# Nanobody recognition of a DUF697 protein

The target is a DUF697 domain-containing protein from Burkholderiales.

Target sequence: MANELFLPPSTLEDIEATKSRCKALVTKRALMSAGVSMVPIPGLDFATDVGLLMRLLPEINRLFGLTPAQIERLNPRKQILVYRAMVTFGGALIGRLVTQSLVIQTLKSVGIRLTTKQATKYVPIAGQALSAALGFTAIRYVGLKHIEDCVRVLKGVINDEQQAAAGYPKAERVR

Starting nanobody, numbered sequentially along the chain: QVQLQESGGGLVQPGGSLRLSCAASGTDYNILDMGWYRQAPGKERELVASIFSDDDTIYAESVEGRFTISRDNVKNTLYLQMNSLKPEDTAMYYCRDYLTNSWGQGTQVTVSS

Predicted complex (target, then binder):
Amino acid sequence: MANELFLPPSTLEDIEATKSRCKALVTKRALMSAGVSMVPIPGLDFATDVGLLMRLLPEINRLFGLTPAQIERLNPRKQILVYRAMVTFGGALIGRLVTQSLVIQTLKSVGIRLTTKQATKYVPIAGQALSAALGFTAIRYVGLKHIEDCVRVLKGVINDEQQAAAGYPKAERVR
Amino acid sequence: QVQLQESGGGLVQPGGSLRLSCAASGTDYNILDMGWYRQAPGKERELVASIFSDDDTIYAESVEGRFTISRDNVKNTLYLQMNSLKPEDTAMYYCRDYLTNSWGQGTQVTVSS
Repeated sequence: MANELFLPPSTLEDIEATKSRCKALVTKRALMSAGVSMVPIPGLDFATDVGLLMRLLPEINRLFGLTPAQIERLNPRKQILVYRAMVTFGGALIGRLVTQSLVIQTLKSVGIRLTTKQATKYVPIAGQALSAALGFTAIRYVGLKHIEDCVRVLKGVINDEQQAAAGYPKAERVR
Repeated sequence: QVQLQESGGGLVQPGGSLRLSCAASGTDYNILDMGWYRQAPGKERELVASIFSDDDTIYAESVEGRFTISRDNVKNTLYLQMNSLKPEDTAMYYCRDYLTNSWGQGTQVTVSS
């Protein structure tokens, strides 16, 4: 049973409060993953990162009210607005079951991106050692990116609801 | 190759202040996520403060309100301003770059009562 079936935050103030809570959660979990070890252990750090994200990403979805179960319990009009906003603004994780394979793919793609976009070319790195050291940065990057996607989805829903409440129905798209 | 060098430690009386610096050697080190750690004799190394790519910060409860972490992205230098120092703050202080898991050699801070 989902222990809490929150409705999505419905005001900009509630969205910001949820964003702040999730950001603190992401940062705390990334720092726990970083630990104090000076010696990377290949594979163990990656498995720890996968495990943390398997818990963290669904929790972010739940706090924003955007798990599949939470979306399913919304009234039909709200569901349509949420799904529409997910198409426009959502990432790969919103409204989905977070699987181990999805987390692994996400971590690997972020690790490649970080090593190619950061100034790490002057670090004497065996690729294995760099991958083990990316735990904090990769976890925080993935978590923060997902939070921002959730925020964009919910702001889209609020904007559409406000237009409907003002008596200016959103124009239908014929494209 | 990124190397981190701390400086600014020393002996200070309780209530005093110190400013630690952590300079990286290297020409292209946009170090985005960094932290200060400390290790007192006979104790495990512990987090003191961290600063992240979005300039968000986190502090250990024991130093919050007294210590301030900051970064100068032009000089690529990490700082720790330590005010209202207590004997419990006596430790070897290390800077850390989370991306590369690089640590400095440390700088000693001694607060003698």

All structures and binding changes here are computed rather than measured, and reflect how a structure prediction model judges each variant's interface.

## CDR1 and its partner loops

The first candidate carries D33G+N101S and is far less likely to bind, by the model, than the starting nanobody, which serves as the reference. In CDR1, D33 lies against target F136 and hydrogen-bonds to target T137, while N101 in CDR3 rests on target A133. Glycine cannot supply that side-chain hydrogen bond, and serine shortens the reach of position 101. The model cannot place the candidate reliably, and either swap could be responsible.

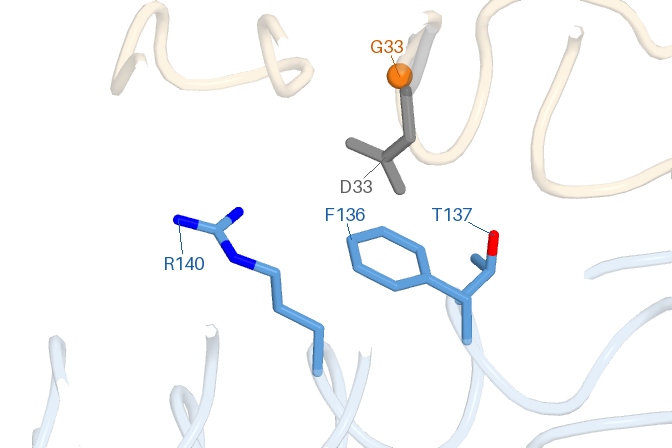
D33G laid onto the earlier design's pose near target F136, T137 and R140, with the old side chain gray, the new one orange and target residues blue. Here and below, any dashes link polar atoms that lie close in one sampled model; a bond that most other predictions lack is treated as absent in the text.

With D28M alone, the model rates binding as less likely, and the reference stands. D28, in CDR1, contacts target A119. Methionine replaces its short, charged side chain with a longer, nonpolar one, but no dependable pose emerges to show why this is unfavorable.

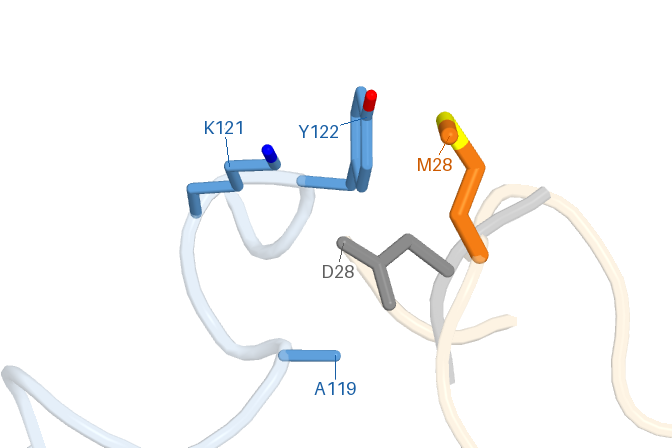
D28M laid onto the earlier design's pose, near target A119, K121 and Y122.

D28M+D56Y makes the nanobody more likely to bind, by the model, and becomes the reference. M28 now meets target Y122 in place of A119. In CDR2, D56 had rested on target K23 and formed a salt bridge with target R140. Tyrosine gives up that charge pair, but keeps the K23 contact and extends to T27 on the same target helix.

Since D28M fares poorly by itself, the improvement appears to depend on D56Y. A broad ring can cover the hydrocarbon portions of lysine and threonine, which may be worth more here than an exposed salt bridge.

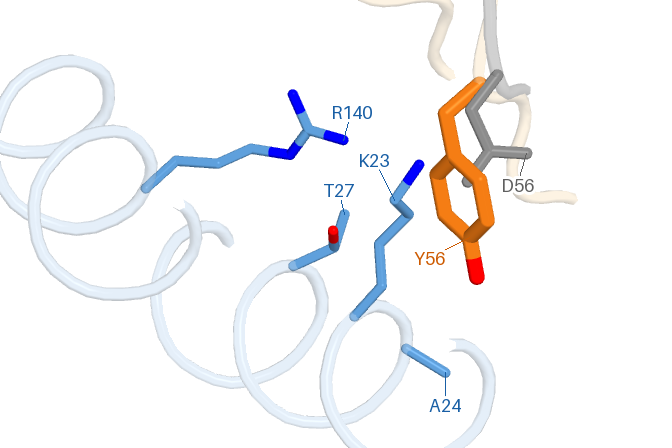
D56Y beside target K23, A24, T27 and R140.

The next candidate, Y29L+R96P, is predicted to be much less likely to bind and is set aside. Y29 in CDR1 only grazes target Q118. R96 in CDR3 does more, lying against target A34 and hydrogen-bonding to the backbone of A34 and G35, where a helix gives way to a loop. Proline cannot donate such bonds and also constrains the binder's backbone. That is a plausible cause, although the complex is too uncertain to interpret and Y29L may contribute.

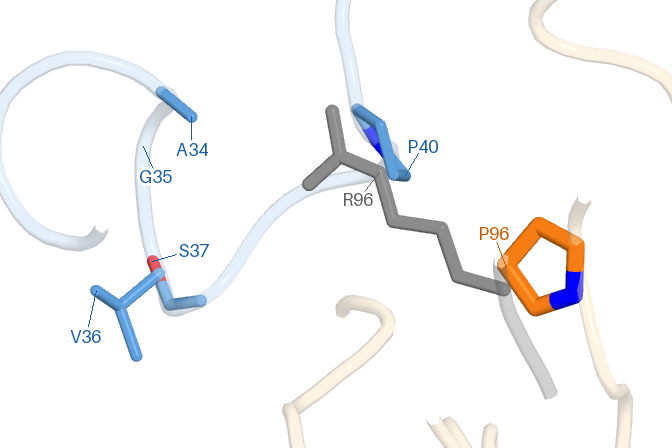
R96P beside target A34, G35, V36, S37 and P40.

## CDR2 and the helical face

For S53Y+I58V, both in CDR2, the predicted likelihood of binding rises, and the reference takes on both swaps. S53 has no lasting contact with the target, whereas tyrosine reaches the helical target residues Y141 and L144. An aromatic ring suits this aromatic and aliphatic surface. Position 58 contacts target L31 as either isoleucine or the smaller valine. The added surface at 53 is the more obvious explanation, but neither swap is tested alone.

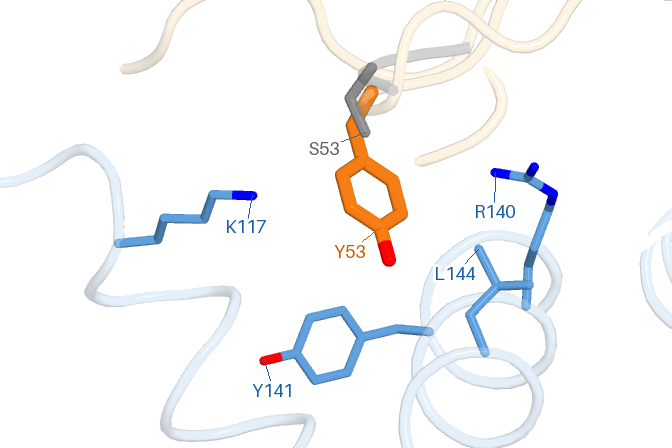
S53Y beside target K117, R140, Y141 and L144.

Y29L+Y56N leaves the nanobody far less likely to bind in the model's view, so neither swap is kept. In the current reference, Y29 has no persistent partner, while Y56 spreads across target K23, T27 and R140. Asparagine offers neither the ring's breadth nor the charge of the original aspartate, which may explain why the model finds no convincing arrangement. Y29L has now appeared in two poorly rated candidates, however, and could be harmful itself.

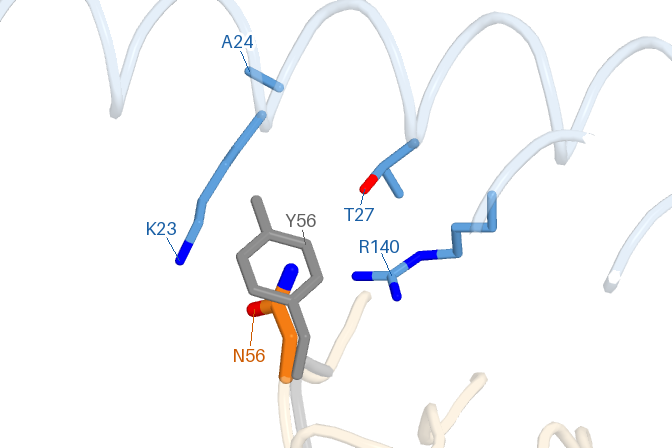
Y56N beside target K23, A24, T27 and R140.

By the model, D33N+Y56F also makes binding far less likely, leaving the reference unchanged. Both swaps look conservative. Asparagine preserves the size of D33 but removes the charge from the group that hydrogen-bonds to target T137. Phenylalanine preserves the ring of Y56 but removes its hydroxyl from the polar surroundings of target K23, T27 and R140. With no trustworthy pose, it remains unclear which small difference matters.

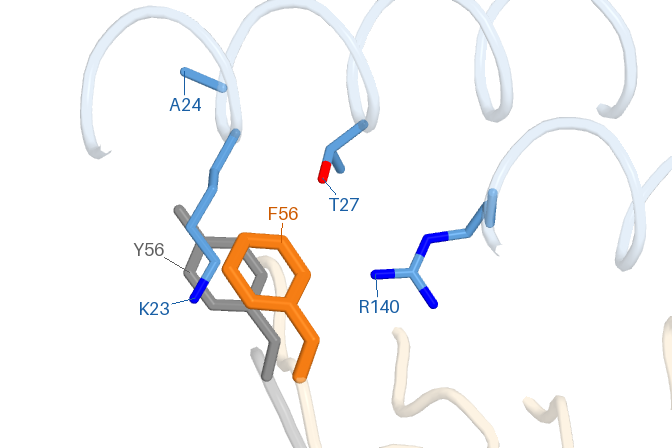
Y56F beside target K23, A24, T27 and R140.

The candidate with M28R+S50W is much less likely to bind, according to the model, and goes no further. Both original side chains make only glancing contacts, M28 in CDR1 with target Y122 and S50 in CDR2 with target L31. Arginine brings positive charge to a region that includes target K121, and tryptophan needs far more room than serine. Repulsion or crowding could be at work, but the model cannot settle on a placement that would show either.

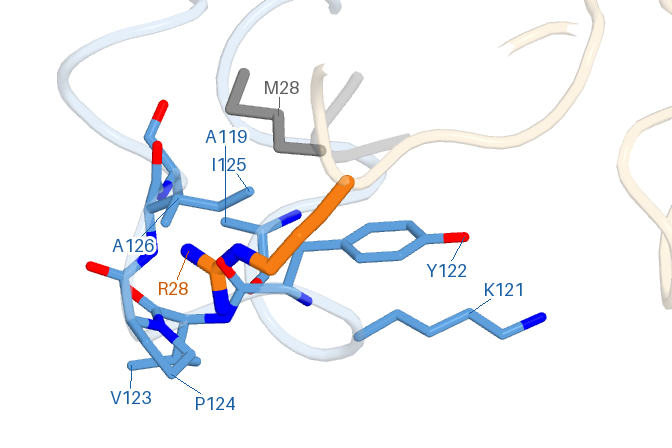
M28R laid onto the earlier design's pose, near target A119, K121 and Y122.

S50G, made alone, yields a candidate that the model considers more likely to bind, and it becomes the reference. The faint contact between serine and target L31 disappears, and glycine makes no regular contact of its own, so the contacts do not explain the gain. Removing a hydroxyl beside a hydrophobic residue, or freeing the backbone, may help neighboring binder residues settle. A preference for little bulk would also fit the S50W candidate.

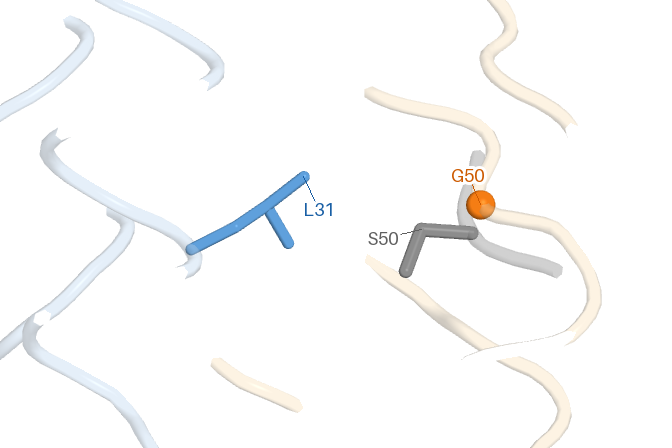
S50G beside target L31.

## CDR3 and the edges of the site

Y53Q+R96V sharply lowers the modelled likelihood of binding and is dropped. Glutamine leaves the target Y141 and L144 surface and merely brushes target R140. Valine, short and nonpolar, loses the hydrogen bonds from R96 to the backbone of target A34 and G35.

The effects extend to unchanged residues, as binder F52 loses target L31 and binder Y56 loses target R140. This suggests that one or both of the replaced side chains help seat the rest of the interface.

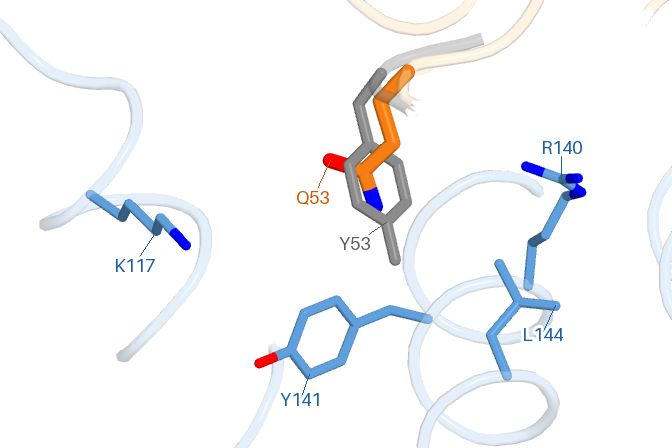
Y53Q beside target K117, R140, Y141 and L144.

With L32E in CDR1, the nanobody is about as likely to bind as before, by the model, and the reference keeps leucine. L32 rests against target Q118, while glutamate hydrogen-bonds to that residue and forms a salt bridge with target K117. These new polar interactions bring no clear advantage, perhaps because they only repay the lost nonpolar contact and the cost of drawing charged groups out of water.

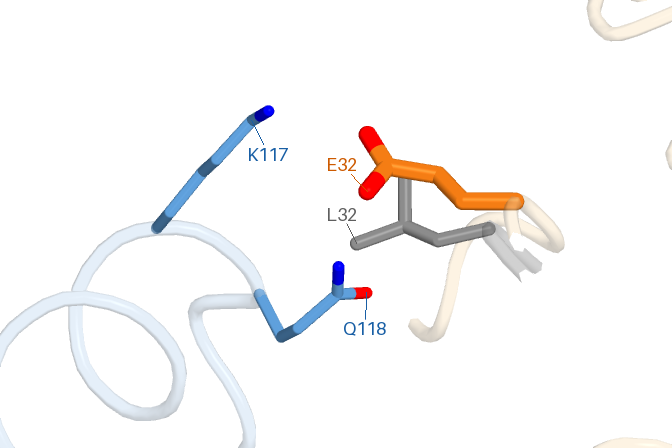
L32E beside target K117 and Q118.

The model finds D54Y+L99A far less likely to bind, and the reference holds. D54 in CDR2 forms salt bridges with target K23 and R140, and L99 in CDR3 fits against target Q118 and T137. Tyrosine removes the negative charge that complements the basic pair, while alanine removes most of the leucine's contact surface. Either loss could account for the uncertain placement. The exchange of aspartate for tyrosine that is favored at 56 cannot be assumed to transfer to 54.

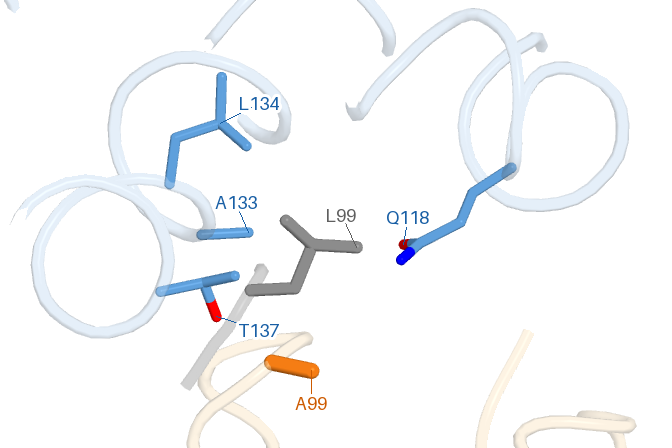
L99A beside target Q118, A133, L134 and T137.

Binding is again predicted to be far less likely with Y53S+R96M, which is not retained. Serine gives up target Y141 and L144 for a marginal contact with R140. Methionine has much of arginine's length but lacks its hydrogen-bond donors, and it makes no sustained contact with the target. The nanobody shifts, with framework residues Y37 and W103 losing target V36 and binder Y56 losing target R140.

Earlier designs dock with serine at 53, so suspicion falls more heavily on R96M, although the swap is not isolated.

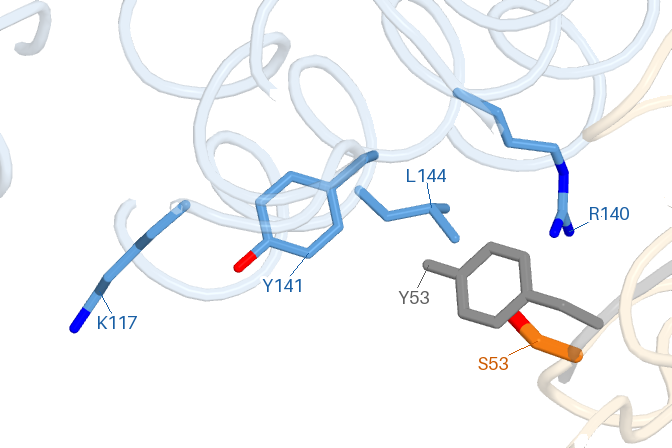
Y53S beside target K117, R140, Y141 and L144.

## Around the target helix bearing F136 and Y141

Y53F+N101D leaves the predicted likelihood of binding essentially level, so the reference is unchanged. Phenylalanine covers target Y141 and L144 as tyrosine does, which suggests that the ring matters more than the hydroxyl at 53. In CDR3, N101 only skims target S37 and P40, and aspartate has no consistent contact. That position appears peripheral, unless the effects of the two swaps cancel.

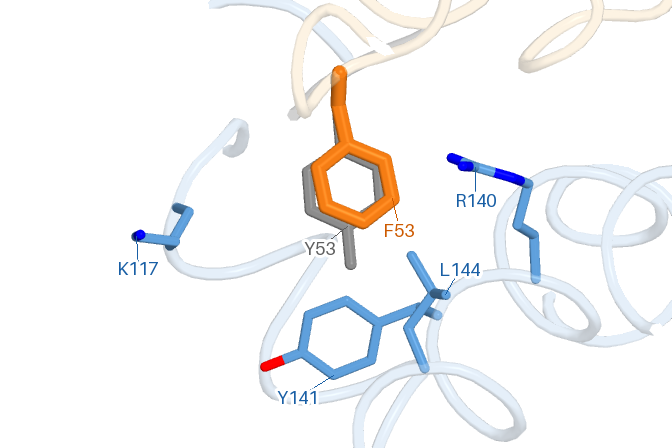
Y53F beside target K117, R140, Y141 and L144.

The single swap D33L makes the nanobody far less likely to bind, by the model, and aspartate stays. D33 lies against target F136 and T137 and hydrogen-bonds to the latter. Leucine might seem a good partner for a phenylalanine, but it cannot make that bond, and no reliable complex is predicted. The glycine and asparagine candidates also fare poorly, albeit with accompanying swaps. Since asparagine can still hydrogen-bond, the preference may be for the charged carboxylate itself.

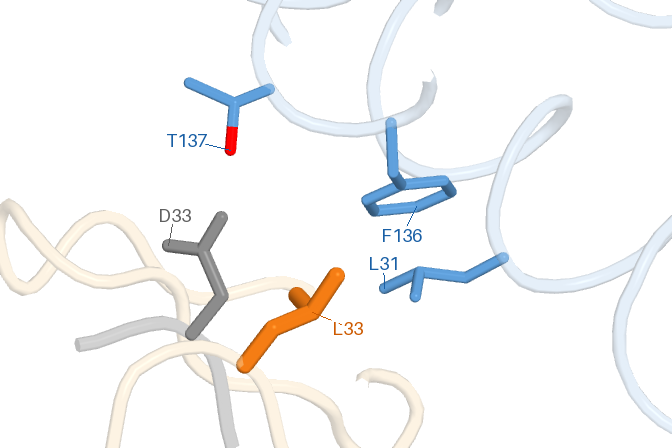
D33L beside target L31, F136 and T137.

For F52W+Y56W, the model's verdict is that binding is much less likely, and the reference remains. F52 in CDR2 sits among target T27, L31, F136 and R140, spanning two helices, with Y56 alongside on target K23, T27 and R140. Enlarging both rings may overfill this shared space. The model offers no firm pose to confirm crowding, and the two tryptophans cannot be judged separately.

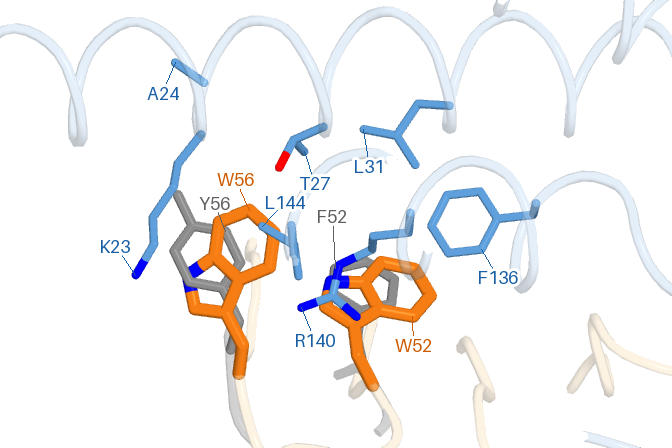
F52W+Y56W beside target K23, T27, L31, F136 and R140.

## What the target wants from a binder

The best design carries D28M+S50G+S53Y+D56Y+I58V. By the model, it is far more likely to bind than the starting nanobody, and its interface is predicted with confidence.

Final sequence: QVQLQESGGGLVQPGGSLRLSCAASGTMYNILDMGWYRQAPGKERELVAGIFYDDYTVYAESVEGRFTISRDNVKNTLYLQMNSLKPEDTAMYYCRDYLTNSWGQGTQVTVSS

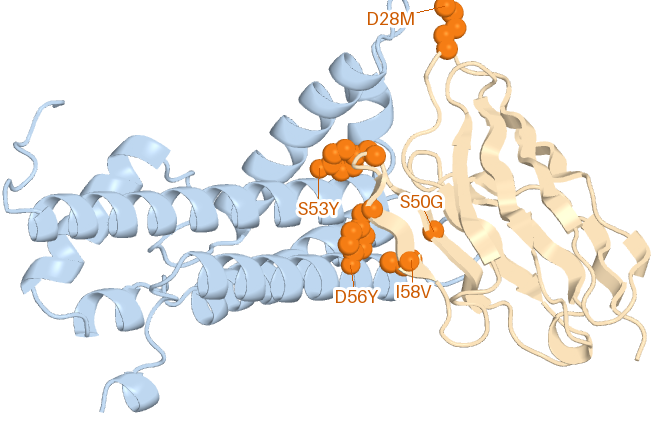
The whole final complex, with the target pale blue, the binder pale orange and the side chains that differ from the start shown as orange spheres.

On the target's helical face, the predictions favor aromatic side chains of moderate size: binder F52 among T27, L31, F136 and R140, binder Y56 across K23, T27 and R140, and tyrosine or phenylalanine at binder position 53 against Y141 and L144. Glycine is preferred to serine at 50.

They also favor keeping the binder's polar anchors, with D33 at target T137, D54 at target K23 and R140, and R96 at the backbone of target A34 and G35. The evidence is most direct for D33, since the others change only in paired swaps.

Further nonpolar contact comes from binder Y98 on target L31, A34 and F136, and binder L99 on target Q118 and T137. In the framework, L47 meets target L31, Y37 meets V36, and R45 and W103 meet V36 and M38. Of these binder residues, only L99 is ever varied. Positions 32 and 101 appear more tolerant, and M28 and V58 have no demonstrated benefit of their own.

The predictions argue against removing the anchoring charges, introducing tryptophan at 50 or at 52 and 56 together, and assuming that an extra salt bridge will improve binding.